# Side-chain edits in a minibinder against a phage P1-related protein

The binder covered a surface of helices and loops on a bacterial phage P1-related protein, where aromatic side chains, acidic residues and exposed backbone were all available. The structures and binding changes described here were predicted, not measured.

Target sequence: MNEATDWLPPLVLFRDYDGDWDRYLNALYGWFKQDFIDSKPVFQGKRLGLKRHPLTHGKEATFWHMISEGKDEASRTPDFRRCERIRWPRPVIEHNEAPKVKWWVSVKRNENRIHIWLEDEDYIVVLADRKGFLLPWTAFLITREHTRRKLRKEYEAYWKNRPQKG

Starting binder, 82 residues: MSEEERELAERKRRAKELVREFASLVERGEYNDEIIEEYGRRIKALVKGLPVNILLAKAKNYARKGDKEEALKGLKELEAEI

Modelled complex:
């Protein structure tokens, strides 16, 4: 067991809901509300907001981004691997300075994106930084070596000429 | 009506047709996982968007489970969303 990540909650598995999509989705949303609405995660002293609009079936855009994959809104669809880890983003965000967690900032589409990478689990959380207003953007498992190499290069480039965290 | 508007209307019409065909198969119990995936693929190819994708996933999951009532309800909701 990796003691540095004993703060990770268990997966929320679809099979534990007897294949009942409505029960599963309600449970996922319940955890999302607890972790992101009822209280806000904190990243390095800043509380996170969330992207409410557009609402889809009465639920916030951030919720759908956290449980879905897709290259754009038209192709976005629920992804079980992300659903299962609905409870992981909050503790990963708040333990961003833990020894086994890497974080860095890159620019994408003219906005800063904060990356928080739990490397041993191949799991990454991405926050959008809109001029000091932070919100969860996406979170996913890294499943391709190409993607892992790209992220490592970004991490290394970011820290190359910067003071290392303590 | 522009050509783009006409093409969208035709895609929506065809997608609704596929939903009704799928619902008929579900109602009769004449389906398996391969049929569920094929109808899902064809509908998704014709219409796009998160609201549609959510309802399609829901209907497919209930159909796989063999829950006819919830699958049919989901397909009706899907048709209305398209």
């Amino acid at each position: 067991m990796n003691e540095a990540t004993d703060w990770l909650p268990p997966l929320v598995l679809f099979r534990d809901y007897d294949g009942d999509w409505d029960r599963y989705l309600n449970a996922l949303y319940g955890w999302f509300k607890q972790d992101f609405i009822d209280s806000k995660p904190v990243f390095q002293g800043k509380r996170l907001g969330l992207k409410r609009h557009p609402l889809t079936h009465g639920k916030e855009a951030t919720f759908w981004h956290m449980i879905s994959e897709g290259k754009d809104e038209a192709s976005r669809t629920p992804d079980f691997r992300r659903c299962e880890r609905i409870r992981w983003p909050r503790p990963v965000i708040e333990h961003n300075e833990a020894p086994k967690v890497k974080w860095w900032v890159s620019v994408k589409r003219n906005e800063n994106r904060i990356h928080i990478w739990l490397e041993d689990e191949d799991y990454i959380v991405v926050l959008a930084d809109r001029k000091g207003f932070l919100l969860p953007w996406t979170a996913f498992l890294i499943t391709r070596e190409h993607t892992r190499r790209k992220l490592r290069k970004e991490y290394e480039a970011y820290w190359k000429n910067r003071p290392q965290k303590g | 009506m522009s050509e783009e508007e006409r093409e969208l209307a035709e895609r929506k019409r065809r997608a609704k047709e596929l939903v009704r065909e799928f619902a008929s198969l579900v109602e009769r119990g004449e389906y398996n996982d391969e049929i569920i995936e094929e109808y899902g693929r064809r509908i998704k190819a014709l219409v796009k968007g998160l609201p549609v994708n959510i309802l399609l996933a829901k209907a497919k999951n209930y159909a796989r489970k063999g829950d006819k009532e919830e699958a049919l309800k989901g397909l009706k909701e899907l048709e209305a969303e398209i």

The binder's third helix lay across the site, reaching from target Thr56, His57 and Trp64 to target Trp21 and its acidic neighbours, Asp20 and Asp22. The starting design served as the running best until a mutant surpassed it.

## L50W

The L50W mutant was predicted to bind less tightly than the running best. Binder Leu50, at the start of helix 3, had nestled against target Thr56, Trp64 and Arg76. Tryptophan could not be placed reliably, suggesting that its indole was too large for that space.

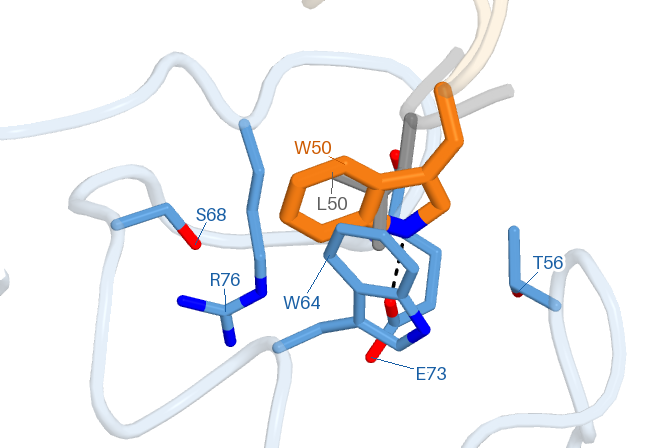
L50W beside target Thr56, Trp64 and Arg76, with the old side chain gray, the new one orange and target residues blue. The close-ups each come from a single predicted structure, whose polar contacts are dashed; the description keeps to bonds found in a majority of the models.

## K58F

Per the model, K58F probably lowered affinity. Binder Lys58, in helix 3, had rested on target Trp21 and formed a salt bridge with Asp22. Phenylalanine, whose placement was uncertain, offered nonpolar surface but no charge, so the lost ion pair was a likely cause.

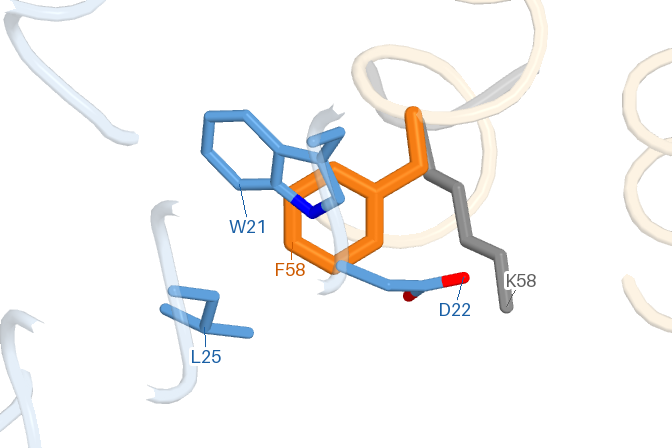
K58F laid onto the earlier design's pose, near target Trp21 and Asp22.

## G49E, P51L and N53L

With G49E, P51L and N53L in place, the modelled binder appeared to underperform the running best. Binder Gly49 had hydrogen-bonded to the target backbone at Ala74, and binder Asn53 at Ala74 and Arg76, while binder Pro51 touched target Thr56. No dependable pose emerged. Leucine lacks asparagine's hydrogen-bonding amide, but any of the edits could have been responsible.

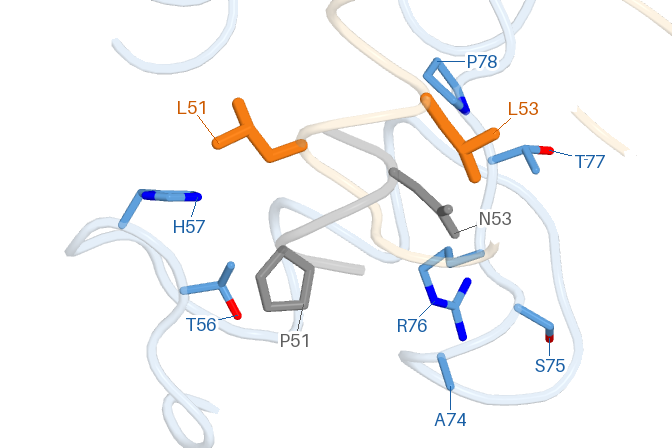
N53L and P51L with target Thr56, Ala74 and Arg76.

## L50A

With L50A applied, predicted binding was reduced. Alanine, which had no settled placement, was probably too short to reach target Thr56, Trp64 and Arg76 as leucine had. Together with L50W, this implied that the position penalised both too little volume and too much.

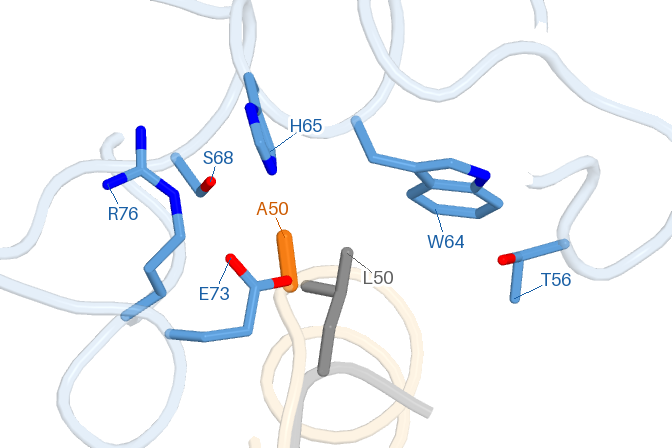
L50A with target Thr56, Trp64 and Arg76.

## L50Y, L55Y and Y62H

Our model estimated that L50Y, L55Y and Y62H together diminished binding. Besides replacing Leu50, these helix 3 edits removed Leu55 from beside target His57, and Tyr62 from beside target Asp20 and Trp21. Crowding by the new tyrosines was plausible, although the uncertain structure could not confirm it.

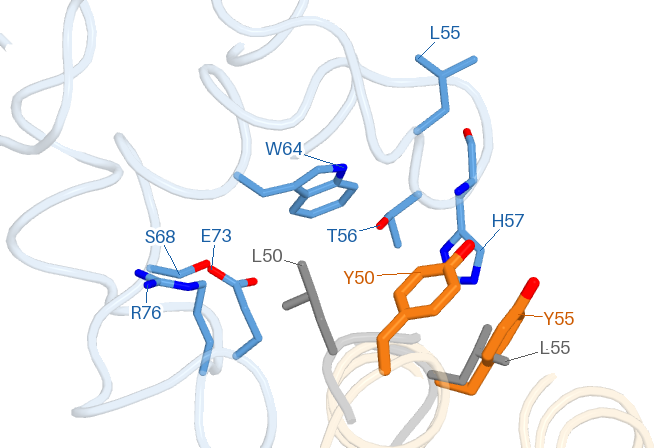
L50Y and L55Y overlaid on the earlier pose, near target His57 and Trp64.

## P51H, N53E and K65Y

The mutant combining P51H, N53E and K65Y was expected to bind less tightly than the running best. Binder Lys65, in helix 3, had only grazed target Asp18, Gly19 and Asp20, so binder Pro51 and Asn53 had more to lose. The new contacts were unresolved, but a charged glutamate side chain cannot donate hydrogen bonds, which may have mattered at position 53.

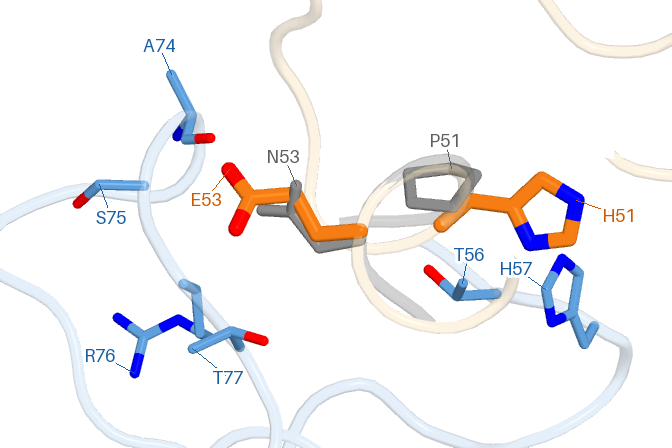
N53E and P51H overlaid on the earlier pose, near target Thr56, Ala74 and Arg76.

## L50E

According to the model, L50E probably lowered affinity. The mutant had no reliable pose. Putting a carboxylate where leucine had met target Trp64 presumably carried a cost in shedding water that nearby target Arg76 did not repay.

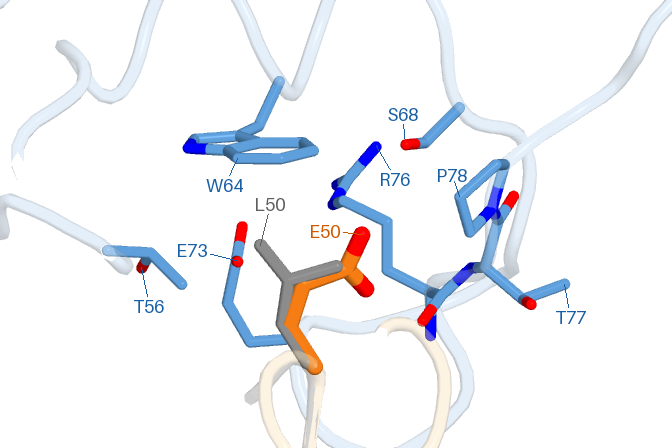
L50E overlaid on the earlier pose, near target Thr56, Trp64 and Arg76.

## G49W

With G49W in place, the binder was predicted to underperform the running best. Binder Gly49, in the loop before helix 3, had bonded backbone to backbone with target Ala74. Glycine permits turns that other residues resist, so tryptophan may have distorted the loop, though its position remained uncertain.

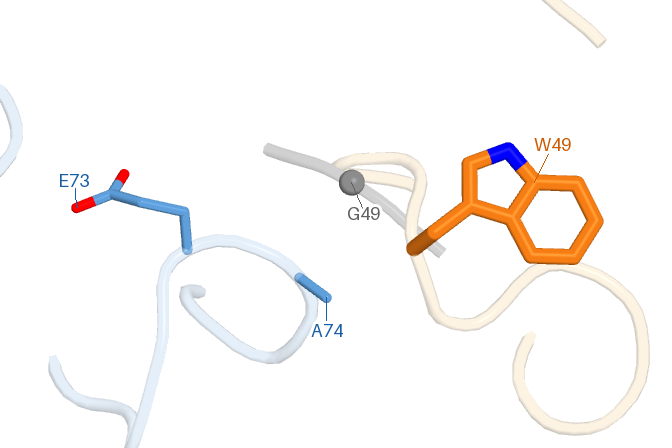
G49W overlaid on the earlier pose, near target Glu73 and Ala74.

## L46E, I54V and A59V

With L46E, I54V and A59V applied, computed binding was reduced. Binder Ile54, in helix 3, had sat among target His57, Trp64 and Pro78, whereas binder Leu46 and Ala59 made no lasting target contact. The mutant could not be positioned with confidence. The shorter Val54 might have left a gap, or the other edits might have disturbed the binder's fold.

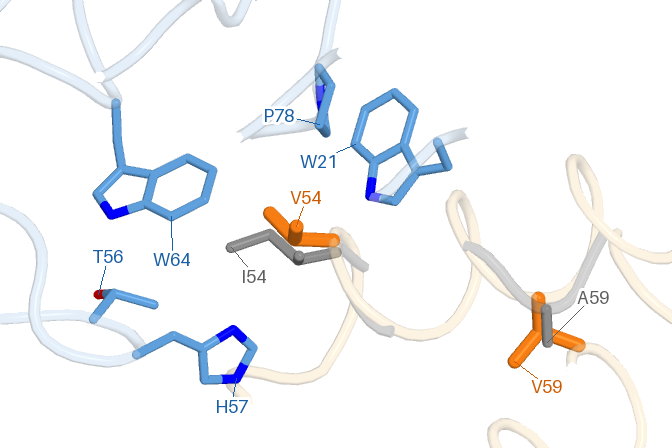
I54V and A59V overlaid on the earlier pose, near target His57, Trp64 and Pro78.

## I54M

Our model estimated that I54M diminished binding. Methionine preserved the nonpolar character but found no clear seat against target His57, Trp64 and Pro78. Isoleucine's compact, branched shape therefore seemed to matter as well as its hydrophobicity.

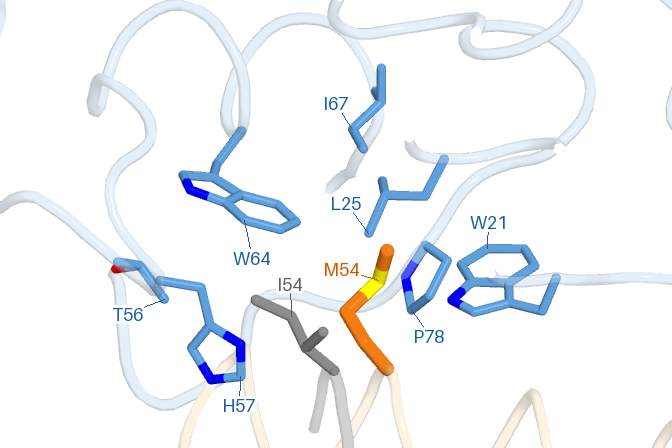
I54M with target His57, Trp64 and Pro78.

## N53Y

The complex with the N53Y mutant was predicted to be less tight than that with the running best. Binder Asn53 had lain against target Thr77 while bonding to the neighbouring backbone. Tyrosine's placement was doubtful, and its hydroxyl probably reached too far to substitute for the short amide.

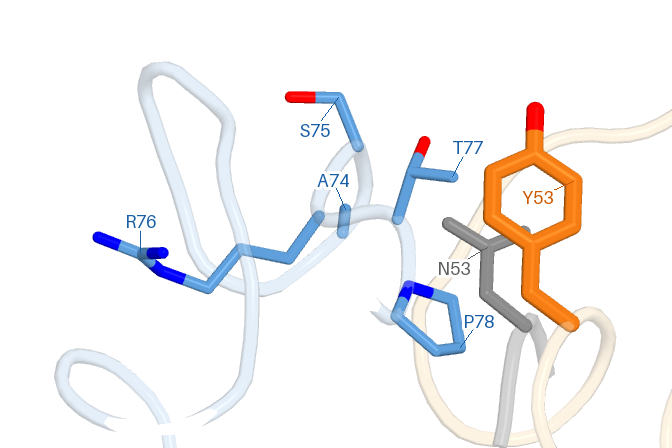
N53Y with target Ala74, Arg76 and Thr77.

## G49E, I54L and K65I

Per the model, G49E, I54L and K65I together probably lowered affinity. No trustworthy pose resulted. The contacts of binder Gly49 with target Ala74 and of binder Ile54 with target Trp64 were plausible casualties, since single edits at both positions had also fared worse.

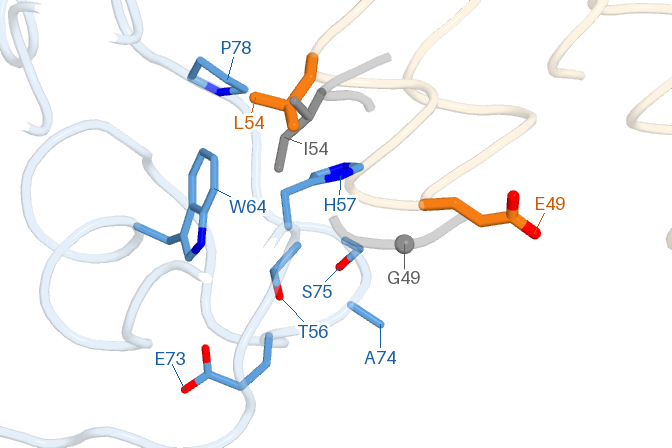
I54L and G49E with target His57, Trp64 and Ala74.

## K44N, N61S and E70K

With K44N, N61S and E70K in place, the binder was predicted to outbind the running best by a wide margin, and all three edits were carried forward. Binder Lys70, in helix 4, formed a salt bridge with target Asp20, where glutamate had made no steady contact. Binder Asn61 had leaned on target Phe14, whereas serine only brushed Phe14 and Gly19. In helix 2, binder Asn44 lost lysine's faint contact with target Ser75 and Thr77. Charge reversal beside an acidic loop offered one explanation and relief of crowding at position 61 another, but neither was isolated.

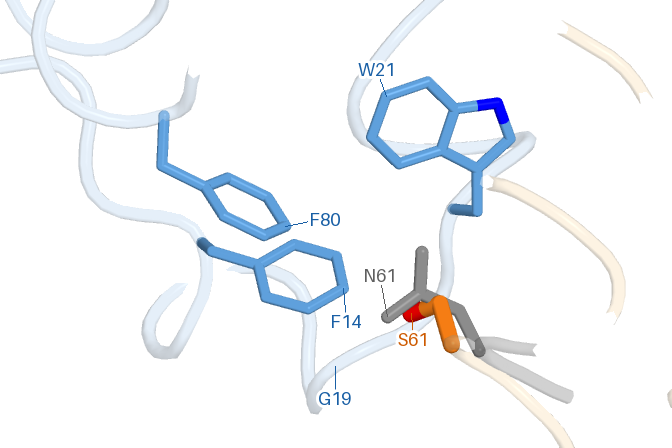
N61S with target Phe14, Gly19 and Trp21.

## L50V, S61N and E81L

With L50V, S61N and E81L applied, modelled binding was greatly reduced. The edits shortened the side chain facing target Trp64, restored asparagine near target Phe14 and removed a helix 4 glutamate that had skimmed target His57. The pose became uncertain, and given the sensitivity of binder Leu50, the loss could not be assigned to S61N alone.

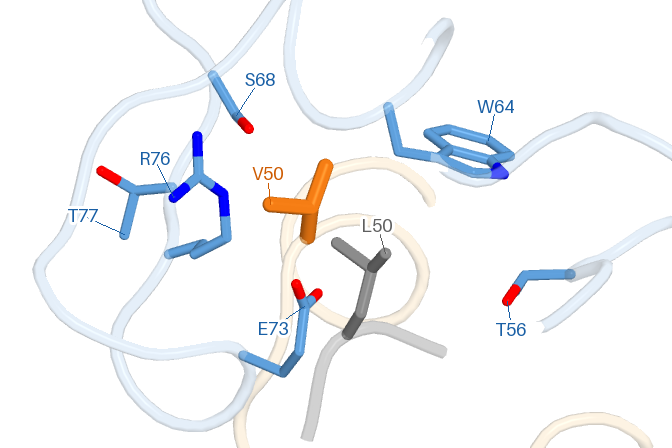
L50V with target Thr56, Trp64 and Arg76.

## P51G

Our model estimated that P51G boosted binding, and this mutant became the running best. Binder Pro51 had pressed against target Thr56, while glycine only grazed Thr56 and His57. Elsewhere, binder Glu81 gained a hydrogen bond to target His57. Removing the rigid ring may have let the helices settle into a better fit.

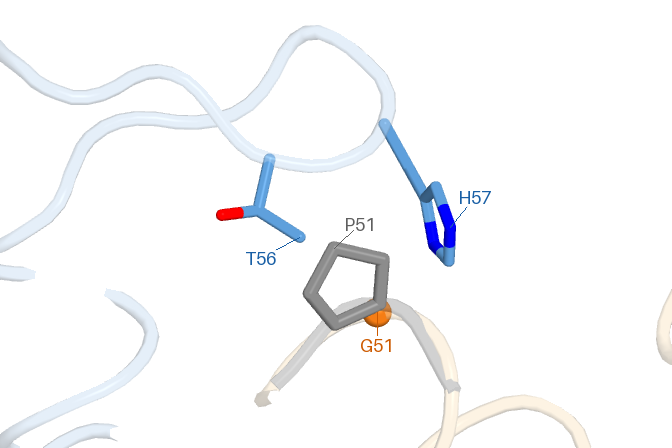
P51G with target Thr56 and His57.

## A57V

The A57V mutant was predicted to bind far less tightly than the running best. Binder Ala57, in helix 3, had only just reached target Pro78, and valine left the complex poorly defined. That light contact may have marked a narrow clearance with no room for a branched side chain.

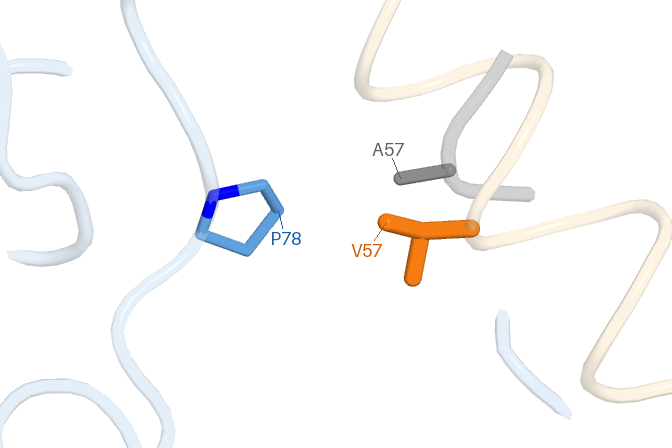
A57V with target Pro78.

## N44K

Per the model, N44K probably left affinity about the same, so Asn44 was retained. The restored lysine again brushed target Ser75 and Thr77. This suggested that the earlier large gain had come from N61S, E70K or both.

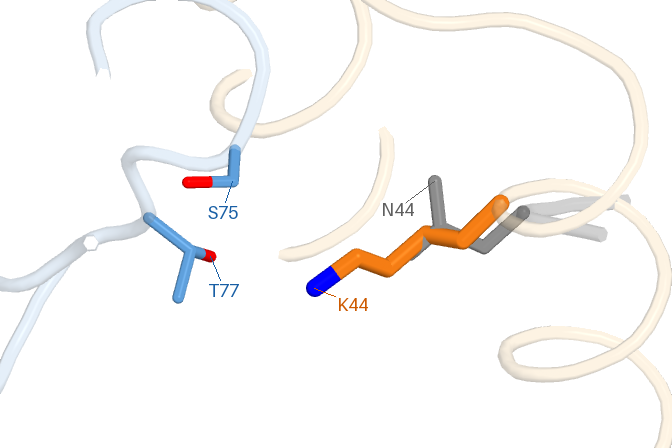
N44K with target Ser75 and Thr77.

## Y62R

With Y62R in place, the modelled binder appeared to fall far short of the running best. In that design, binder Tyr62 had lain against target Asp20 and Trp21, hydrogen-bonding to Asp20 and to the backbone of Trp21 and Asp22. Arginine gave no reliable pose, implying that a complementary charge could not replace the ring and its hydroxyl.

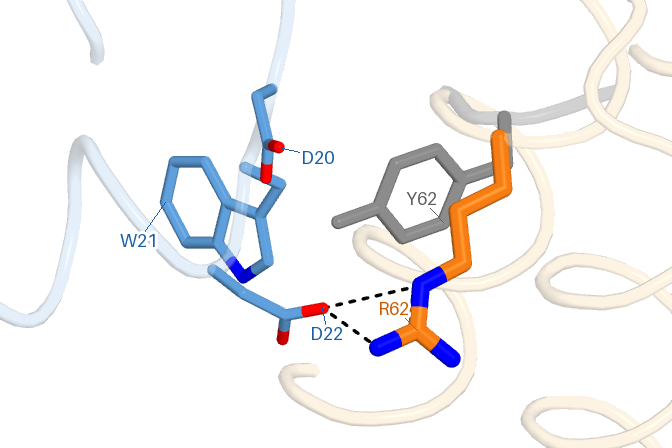
Y62R with target Asp20, Trp21 and Asp22.

## The design carrying K44N, P51G, N61S and E70K

The best design overall carried K44N, P51G, N61S and E70K. It was predicted to bind far better than the start, with a confidently modelled interface.

Final sequence: MSEEERELAERKRRAKELVREFASLVERGEYNDEIIEEYGRRINALVKGLGVNILLAKAKSYARKGDKEKALKGLKELEAEI

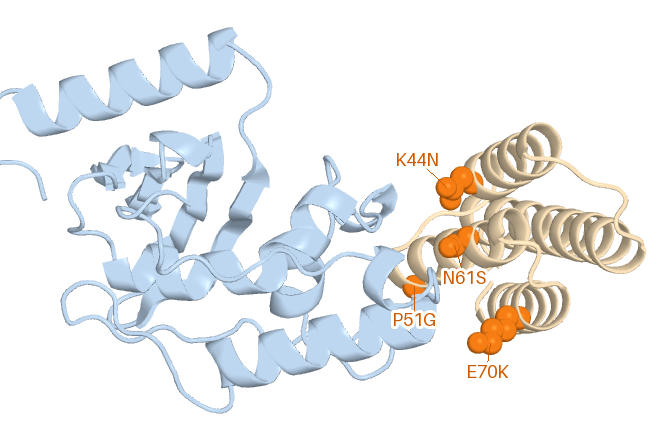
The whole final complex, with the target pale blue, the binder pale orange and side chains differing from the start as orange spheres.

The predictions favoured a closely fitted nonpolar centre, with binder Leu50 and Ile54 against target Trp64 and binder Leu55 against target His57. Beside it, binder Gly49 and the short amide of Asn53 held the target backbone around Ala74. Small residues were preferred at binder positions 51 and 57, and possibly 61, with Gly51 accompanying a hydrogen bond from binder Glu81 to target His57.

At the target's acidic stretch, the favoured design paired binder Lys58 with target Asp22 and binder Lys70 with target Asp20, while binder Lys65 bonded to the backbone of target Asp18. Binder Tyr62 supplied both packing and hydrogen bonds there. The predictions argued against resizing or charging position 50, reshaping position 54, adding bulk at 49, 53 or 57, and giving up either the lysine at 58 or the tyrosine at 62.